The site on this DUF427 domain-containing protein from Pseudomonadota poses a mixed chemical problem. An exposed, acidic strand edge lies beside a surface of prolines, aromatic rings and polar groups, so a binder has to cover nonpolar patches while leaving charged and hydrogen-bonding groups with partners. All structures and binding effects here are computed, not measured, and may be mistaken.

Target sequence: MNQQSTRHSASDHPIVIHRHRARVTVRVGSQIVADTCKALTVHEATLPLALYIPREDVNMALLERSIHRTHCPYKGDAHYYSTFADGTWLDNVAWTYETPLPQVAQIKGHLSFYPDRIDEIIEEPFA

Starting 63-residue minibinder: QVRRYRRGDPEVIAFALMRKVKQQRWYGKLDRATIESTIERLEKLNVPRKEEYIAFLRRLLAQ

The predicted pose of the binder on its target:
Amino acid sequence: MNQQSTRHSASDHPIVIHRHRARVTVRVGSQIVADTCKALTVHEATLPLALYIPREDVNMALLERSIHRTHCPYKGDAHYYSTFADGTWLDNVAWTYETPLPQVAQIKGHLSFYPDRIDEIIEEPFA
Amino acid sequence: QVRRYRRGDPEVIAFALMRKVKQQRWYGKLDRATIESTIERLEKLNVPRKEEYIAFLRRLLAQ
């Protein structure tokens, strides 16, 4: 065993995932685009936390897959979704990792939304 | 204690700023001016973990 091996994402880029303890609702215009009691909270390094919502709790009919792609060396390749709301096209309001890297396998099948690109995120803590 | 997050709220602005910096850094497009303007904007916000974000950004400037 090589004791000089550098720790990867866990030591220099911590990613901690847990069940979010609130119902999460996402609104765009007059539409509820997501409503879940099964969101994941993702704490990544020095970034603000992000909520990951199971695809089954997202109204995918309101979303259109974008050609935009990004790569995260810690999570893998991201795909993006856009939406049309109130007569306006909103680019890349949500992202997802369809084949996340093993250390974040839990986020597979989940979407996360940019709160500055949608109208409202509501959190209702569980009792 | 329902929490609501809307465009323009300080926490939403901080989310956008830090995610933009992350993306630009990963693609090698993050410049000094963007880091400095992000610090200035964060200093005007009242958000949790503000000092942590600013400290991180200042460390990037020192590189």

The binder's first strand pairs with target I121 and E123, its first helix lies across target L47, P48 and P115, and its third helix reaches target T46. Each step makes one or more swaps in the running best, initially the starting design. Target residues are labelled as such, and all others belong to the binder.

The first step is R49I+E52D+F56P. Loop residue R49 hydrogen-bonds to the backbone of target L47, while in the third helix E52 grazes target A45 and T46 and F56 rests on T46. When these swaps are introduced, predicted binding declines. None of the new residues holds a steady contact, and the pose shifts. Proline may disturb the helix, but its effect is not isolated.

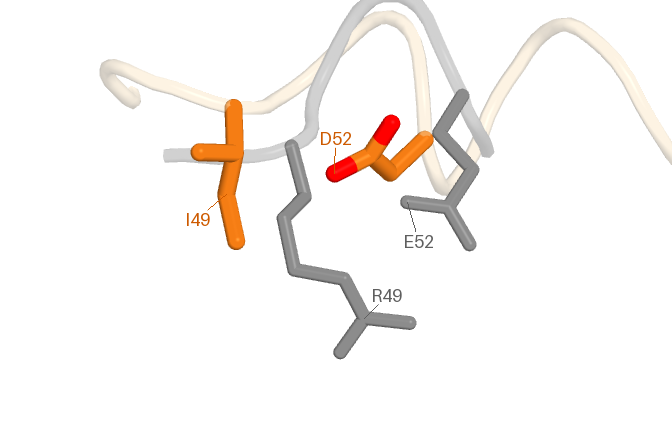
R49I and E52D, with the old binder laid onto the new pose and no target residue near enough to draw; close-ups show old side chains in gray, new ones in orange and target residues in blue. These views use one predicted model apiece and draw its polar contacts as dashes; the description keeps to bonds found in a majority of the models.

In Q1L+R4N+E52Q, terminal Q1 and helical E52 have only marginal contacts, whereas strand residue R4 forms a salt bridge with target E120 and lies against target I122. Modelled binding worsens. N4 hydrogen-bonds to target E120 but leaves I122, Q52 has no steady partner, and Y5 loses its packing against target I121. Looser packing along the strand is a possible cause.

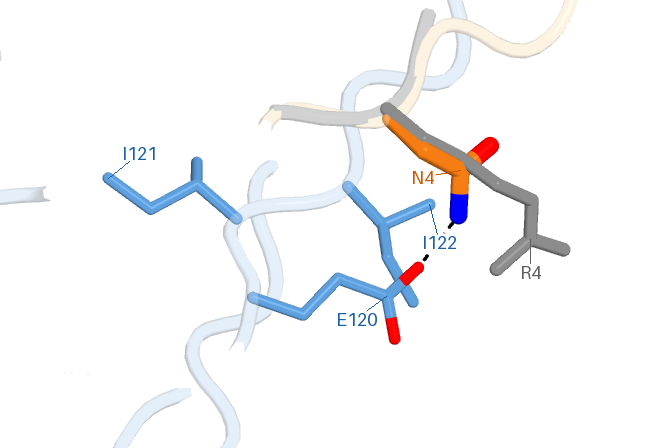
R4N with target E120, I121 and I122.

A14K+E52A+F56Y changes A14, which skims target P48 from the first helix, along with the two third-helix residues near target T46. Predicted target engagement is reduced. The pose moves, and all three new side chains lack steady contacts. The loss cannot be assigned to any one swap, and the starting design remains the running best.

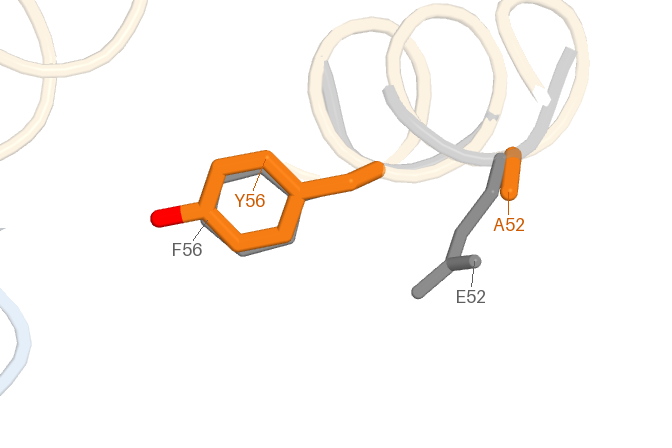
F56Y and E52A, with the old binder laid onto the new pose and no target residue near enough to draw.

Q23E alters a first-helix glutamine that only brushes target T70, Y80 and Y114. The computed interaction benefits, and the swap is carried forward. E23 hydrogen-bonds to target Y114, while R19 settles against target W95 and gives up its bond to the backbone of target P48. A carboxylate is a good acceptor for a tyrosine hydroxyl, which probably accounts for the gain.

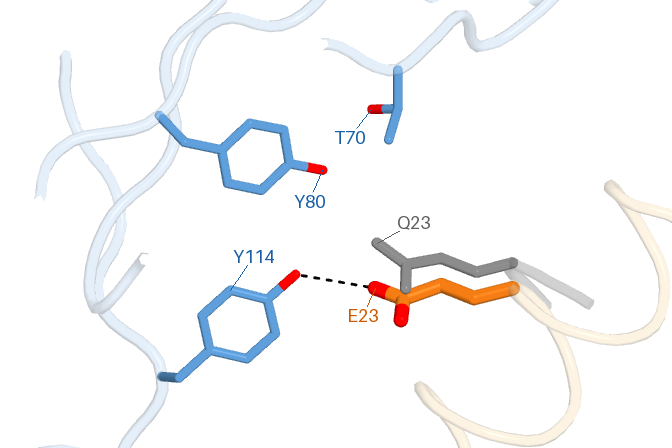
Q23E with target T70, Y80 and Y114.

F56Y is next tested alone, adding a hydroxyl to the ring that rests on target T46. All told, the variant is predicted to bind about as before, and F56 stays. Y56 makes the same contact, so the hydroxyl appears to add little.

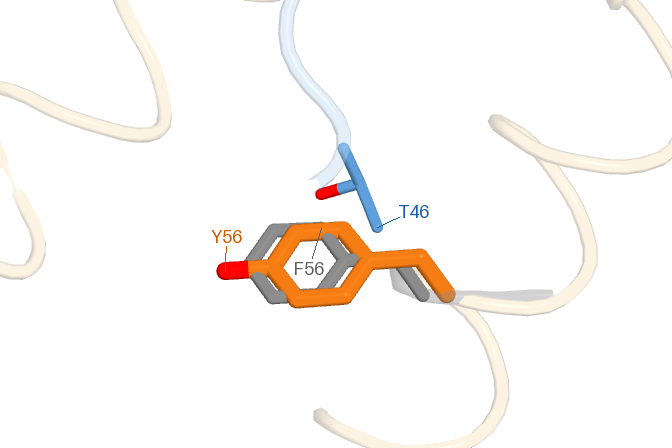
F56Y with target T46.

F15Y+M18Y+Y53L changes three helical residues that converge on target P48, with F15 also touching target A50 and P115. This binder underperforms the running best in the prediction. Y15 gains a hydrogen bond to the backbone of target L49 but leaves A50, Y18 stays on P48, and L53 loses steady contact. R49 and F56 also release the target, so the losses around target T46 to P48 may outweigh the new bond.

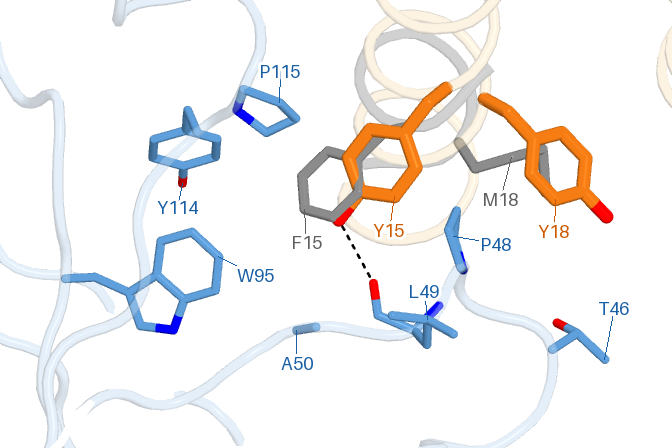
F15Y and M18Y with target residues including P48, L49, A50 and P115.

In Q1P+F15W+K22Y, Q1 lies against target P125, F15 against target P48, A50 and P115, and first-helix K22 against target L47, with a hydrogen bond to target T46. With these swaps, predicted binding improves, and all three are kept. P1 makes little contact. W15 spans target P48, W95, Y114 and P115 and hydrogen-bonds to the L49 backbone. Y22 covers target H13, A45, T46 and L47 and bonds to both the backbone and side chain of T46. E52 and Y53 also close onto that threonine. Broader aromatic coverage plausibly helps, though no single swap can be credited.

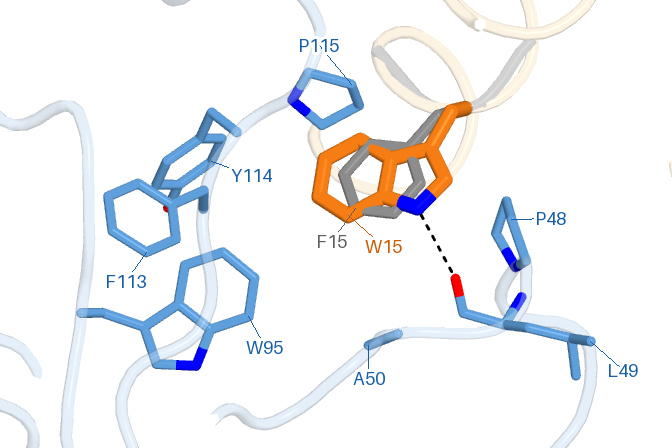
F15W with target residues including P48, L49, W95, Y114 and P115.

R6K+R7F+Y22N replaces that tyrosine and two arginines. Strand residue R6 forms a salt bridge with target E120, despite sitting near target R27. Loop residue R7 pairs with target D119 and bonds to the backbone of target D116 and I118. Modelled binding worsens sharply. Both salt bridges disappear, although K6 still touches target E120 and F7 makes a backbone hydrogen bond with target D119. N22 retains only target T46 and L47. Lost charge pairing is a plausible cause, confounded by the smaller footprint at position 22.

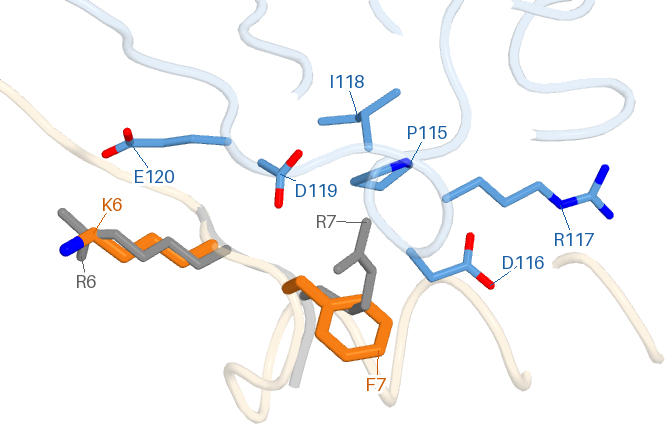
R7F and R6K with target residues including D116, I118, D119 and E120.

Y22S by itself removes the ring covering target H13 and A45 to L47. Predicted engagement is comparable, and Y22 is retained. S22 touches only target L47, while W26 gains contact with target E44. The ring thus seems dispensable here, which shifts suspicion for the preceding loss toward the arginine swaps.

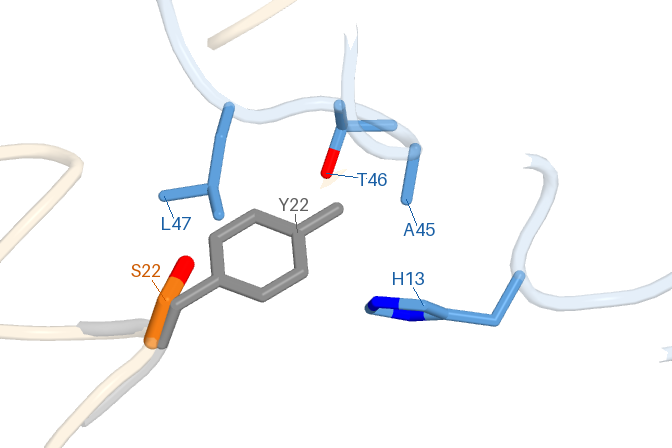
Y22S with target H13, A45, T46 and L47.

R4K keeps the positive charge of the strand residue that meets target E120 and I122. The computed interaction is essentially unaffected, and R4 stays. K4 loses the salt bridge but still lies against target I122. Since N4 lacked that packing, a long side chain may matter more here than the ion pair, although N4 was never tested alone.

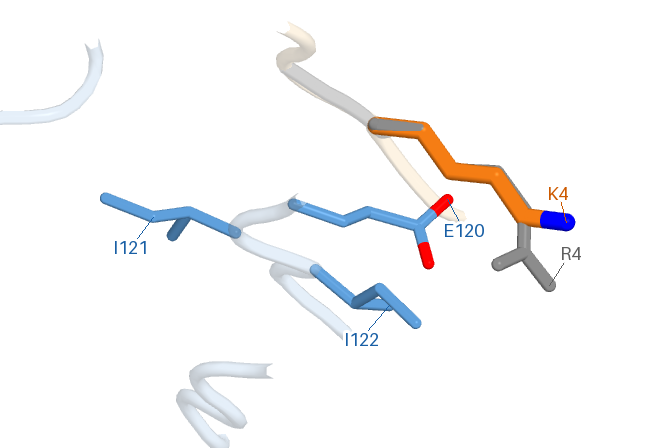
R4K with target E120, I121 and I122.

W15F restores the smaller ring at the position facing target P48, W95, Y114 and P115. Overall, the variant is expected to bind much like the running best, which keeps W15. F15 gives up target Y114 and the bond to the L49 backbone but regains target A50. Either ring appears to fill this nonpolar patch adequately.

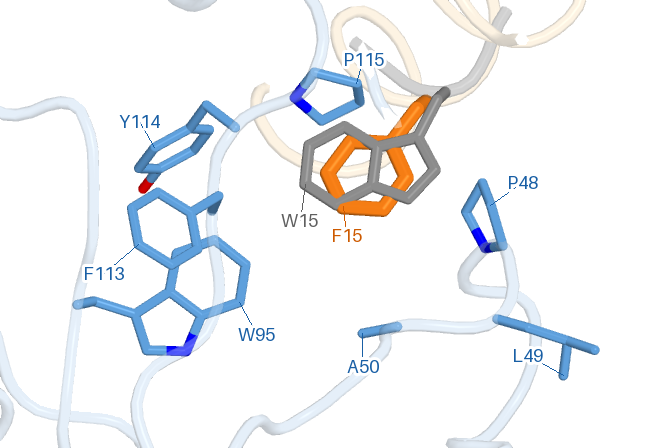
W15F with target residues including P48, A50, W95 and P115.

Y27E puts an acid in place of a first-helix tyrosine that now touches only target T70. The resulting binder is predicted to outperform the running best and replaces it. E27 keeps that contact and hydrogen-bonds to the backbone of target H71. R19 and E23 also pack against target Y114, and W26 against target E44, so the gain may reflect better seating of the helix as a whole.

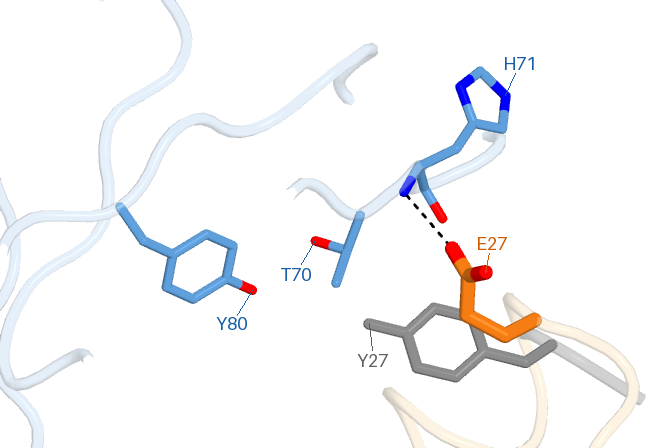
Y27E with target T70, H71 and Y80.

E52V places a branched nonpolar residue where glutamate leans on target T46. On its introduction, predicted binding holds steady, and the swap is not adopted. V52 hardly reaches the threonine, Y53 leaves it, and R49 loses its bond to the backbone of target L47. These contacts seem to contribute little.

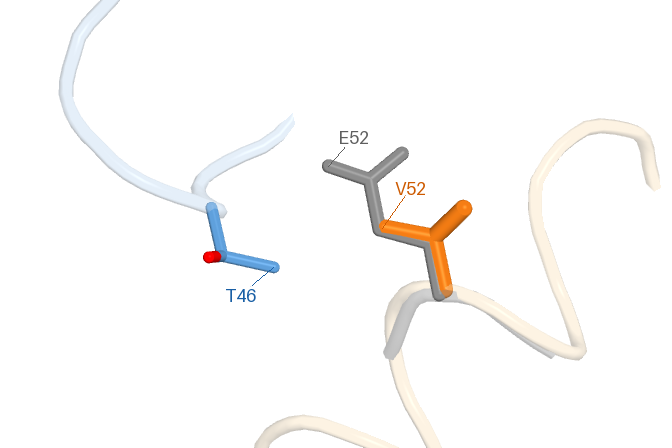
E52V with target T46.

E27K reverses the charge of the residue that meets target T70 and the H71 backbone. Modelled binding holds, and E27 remains. K27 has no steady contact, and W26 leaves target E44. Neither the negative charge nor the hydrogen bond therefore appears necessary. Removing tyrosine may have been what helped, but the contacts do not explain why.

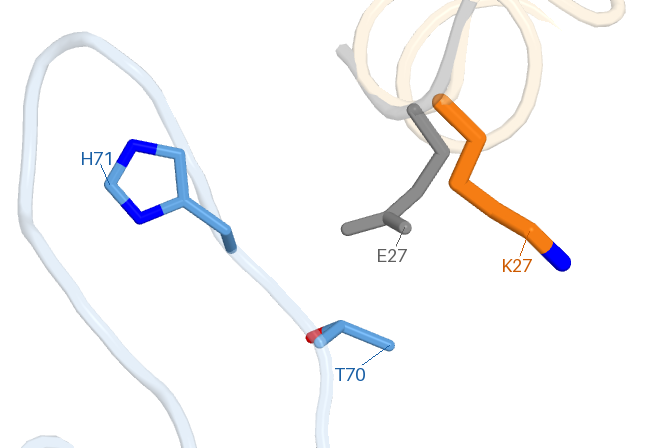
E27K with target T70 and H71.

R7A strips away the side chain that pairs with target D119 and bonds to the backbone of target D116 and I118. Computed engagement is comparable, and R7 is kept. A7 retains only a contact with target D116. Solvent-exposed polar interactions often yield little because water competes for them, which may apply here. Of the swaps in R6K+R7F+Y22N, R6K now looks the most suspect, though phenylalanine and asparagine could carry their own costs.

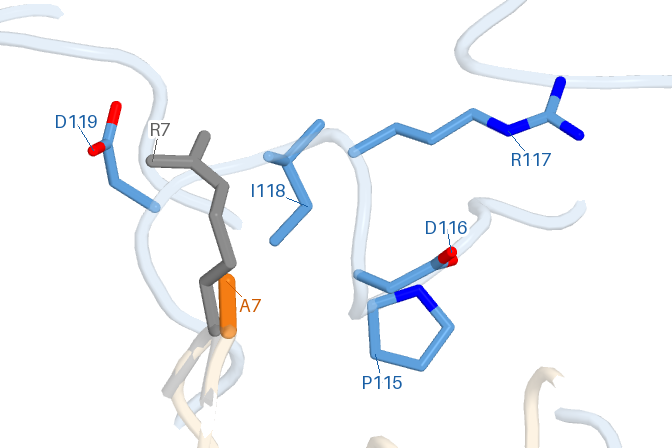
R7A with target residues including D116, I118 and D119.

E52L offers a longer nonpolar replacement for the glutamate beside target T46. The predicted interaction is largely unchanged, and E52 stays. L52 touches the same threonine, consistent with a peripheral position that is indifferent to this charge.

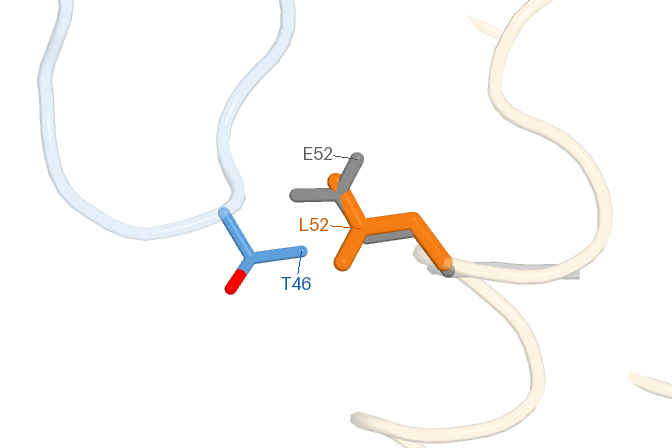
E52L with target T46.

R19Q neutralizes a first-helix arginine that lies against target L47, W95 and Y114, close to the like charge of target K75. On balance, the variant is predicted to bind about as well, and R19 is retained. Q19 only skims target L47 and Y114, W26 gains target Y74, and E27 leaves target T70. Relief of repulsion may offset the lost packing.

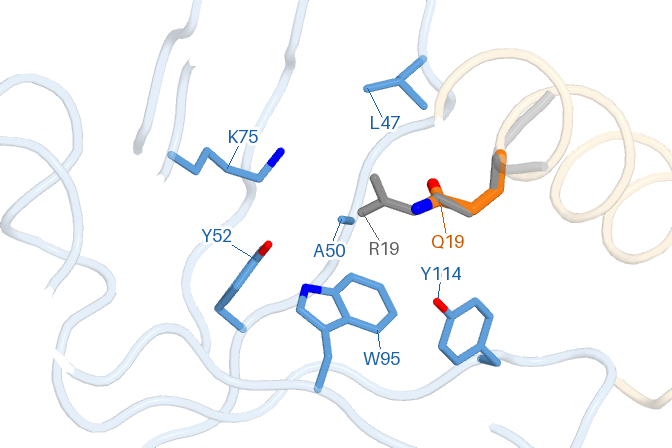
R19Q with target residues including L47, K75, W95 and Y114.

P1H+R6Q+R19L alters the same arginine, together with P1, which grazes target E123 and P125, and R6, the salt-bridge partner of target E120. This binder falls far below the running best in the prediction. H1 remains marginal, L19 still touches target L47 and Y114, and Q6 trades the salt bridge for a hydrogen bond. Both large losses involve replacing R6, which suggests that its pairing with target E120 matters, although neither variant isolates it.

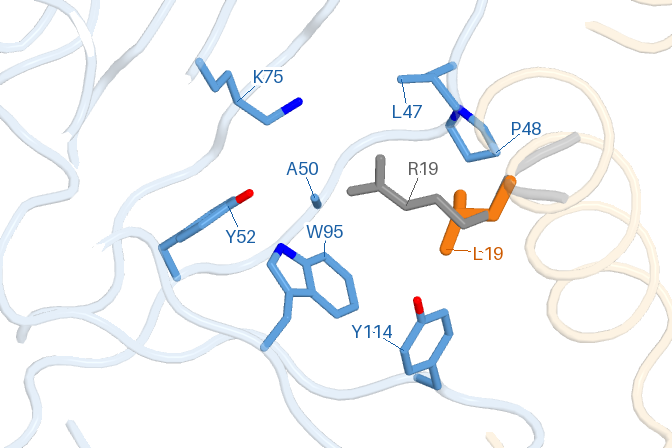
R19L with target residues including L47, K75, W95 and Y114.

F56W enlarges the third-helix ring resting on target T46. With this swap, predicted binding stays level, and F56 is kept. W56 finds no additional partner, so the extra ring area apparently goes unused.

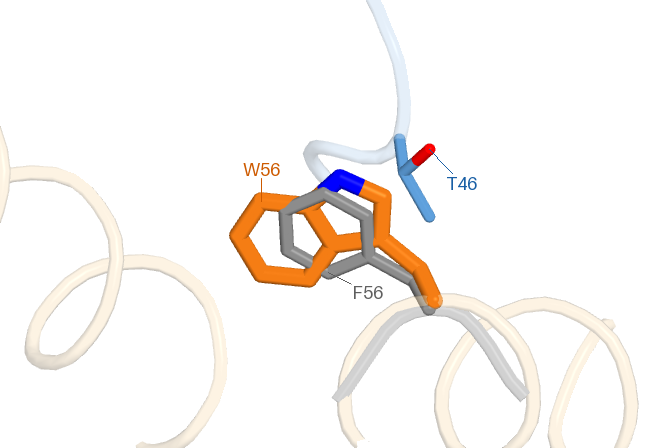
F56W with target T46.

The best design overall carries Q1P+F15W+K22Y+Q23E+Y27E. It is predicted to bind far better than the starting design, and its interface is modelled with confidence.

Final sequence: PVRRYRRGDPEVIAWALMRKVYEQRWEGKLDRATIESTIERLEKLNVPRKEEYIAFLRRLLAQ

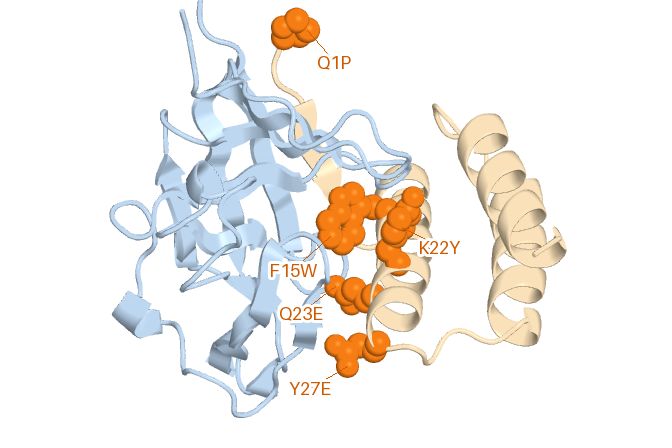
The whole final complex, with the target in pale blue, the binder in pale orange and side chains that differ from the start as orange spheres.

The predictions favor a binder that pairs a strand with target I121 and E123 and lays a helix across the neighboring surface. On the strand, they favor arginine at position 6 opposite target E120 and, more tentatively, a long side chain at position 4 over target I122. On the helix, they favor tryptophan or phenylalanine at position 15 against target P48, W95 and P115, glutamate at 23 to accept a hydrogen bond from target Y114, and glutamate rather than tyrosine at 27, where lysine also serves. Positions 7, 19, 22, 52 and 56 tolerate the single swaps tested, even where contacts are lost. The changes to avoid, all inferred from combined swaps, are replacing R6, placing proline in the third helix, and making several changes at once that pull the binder away from target T46 to P48.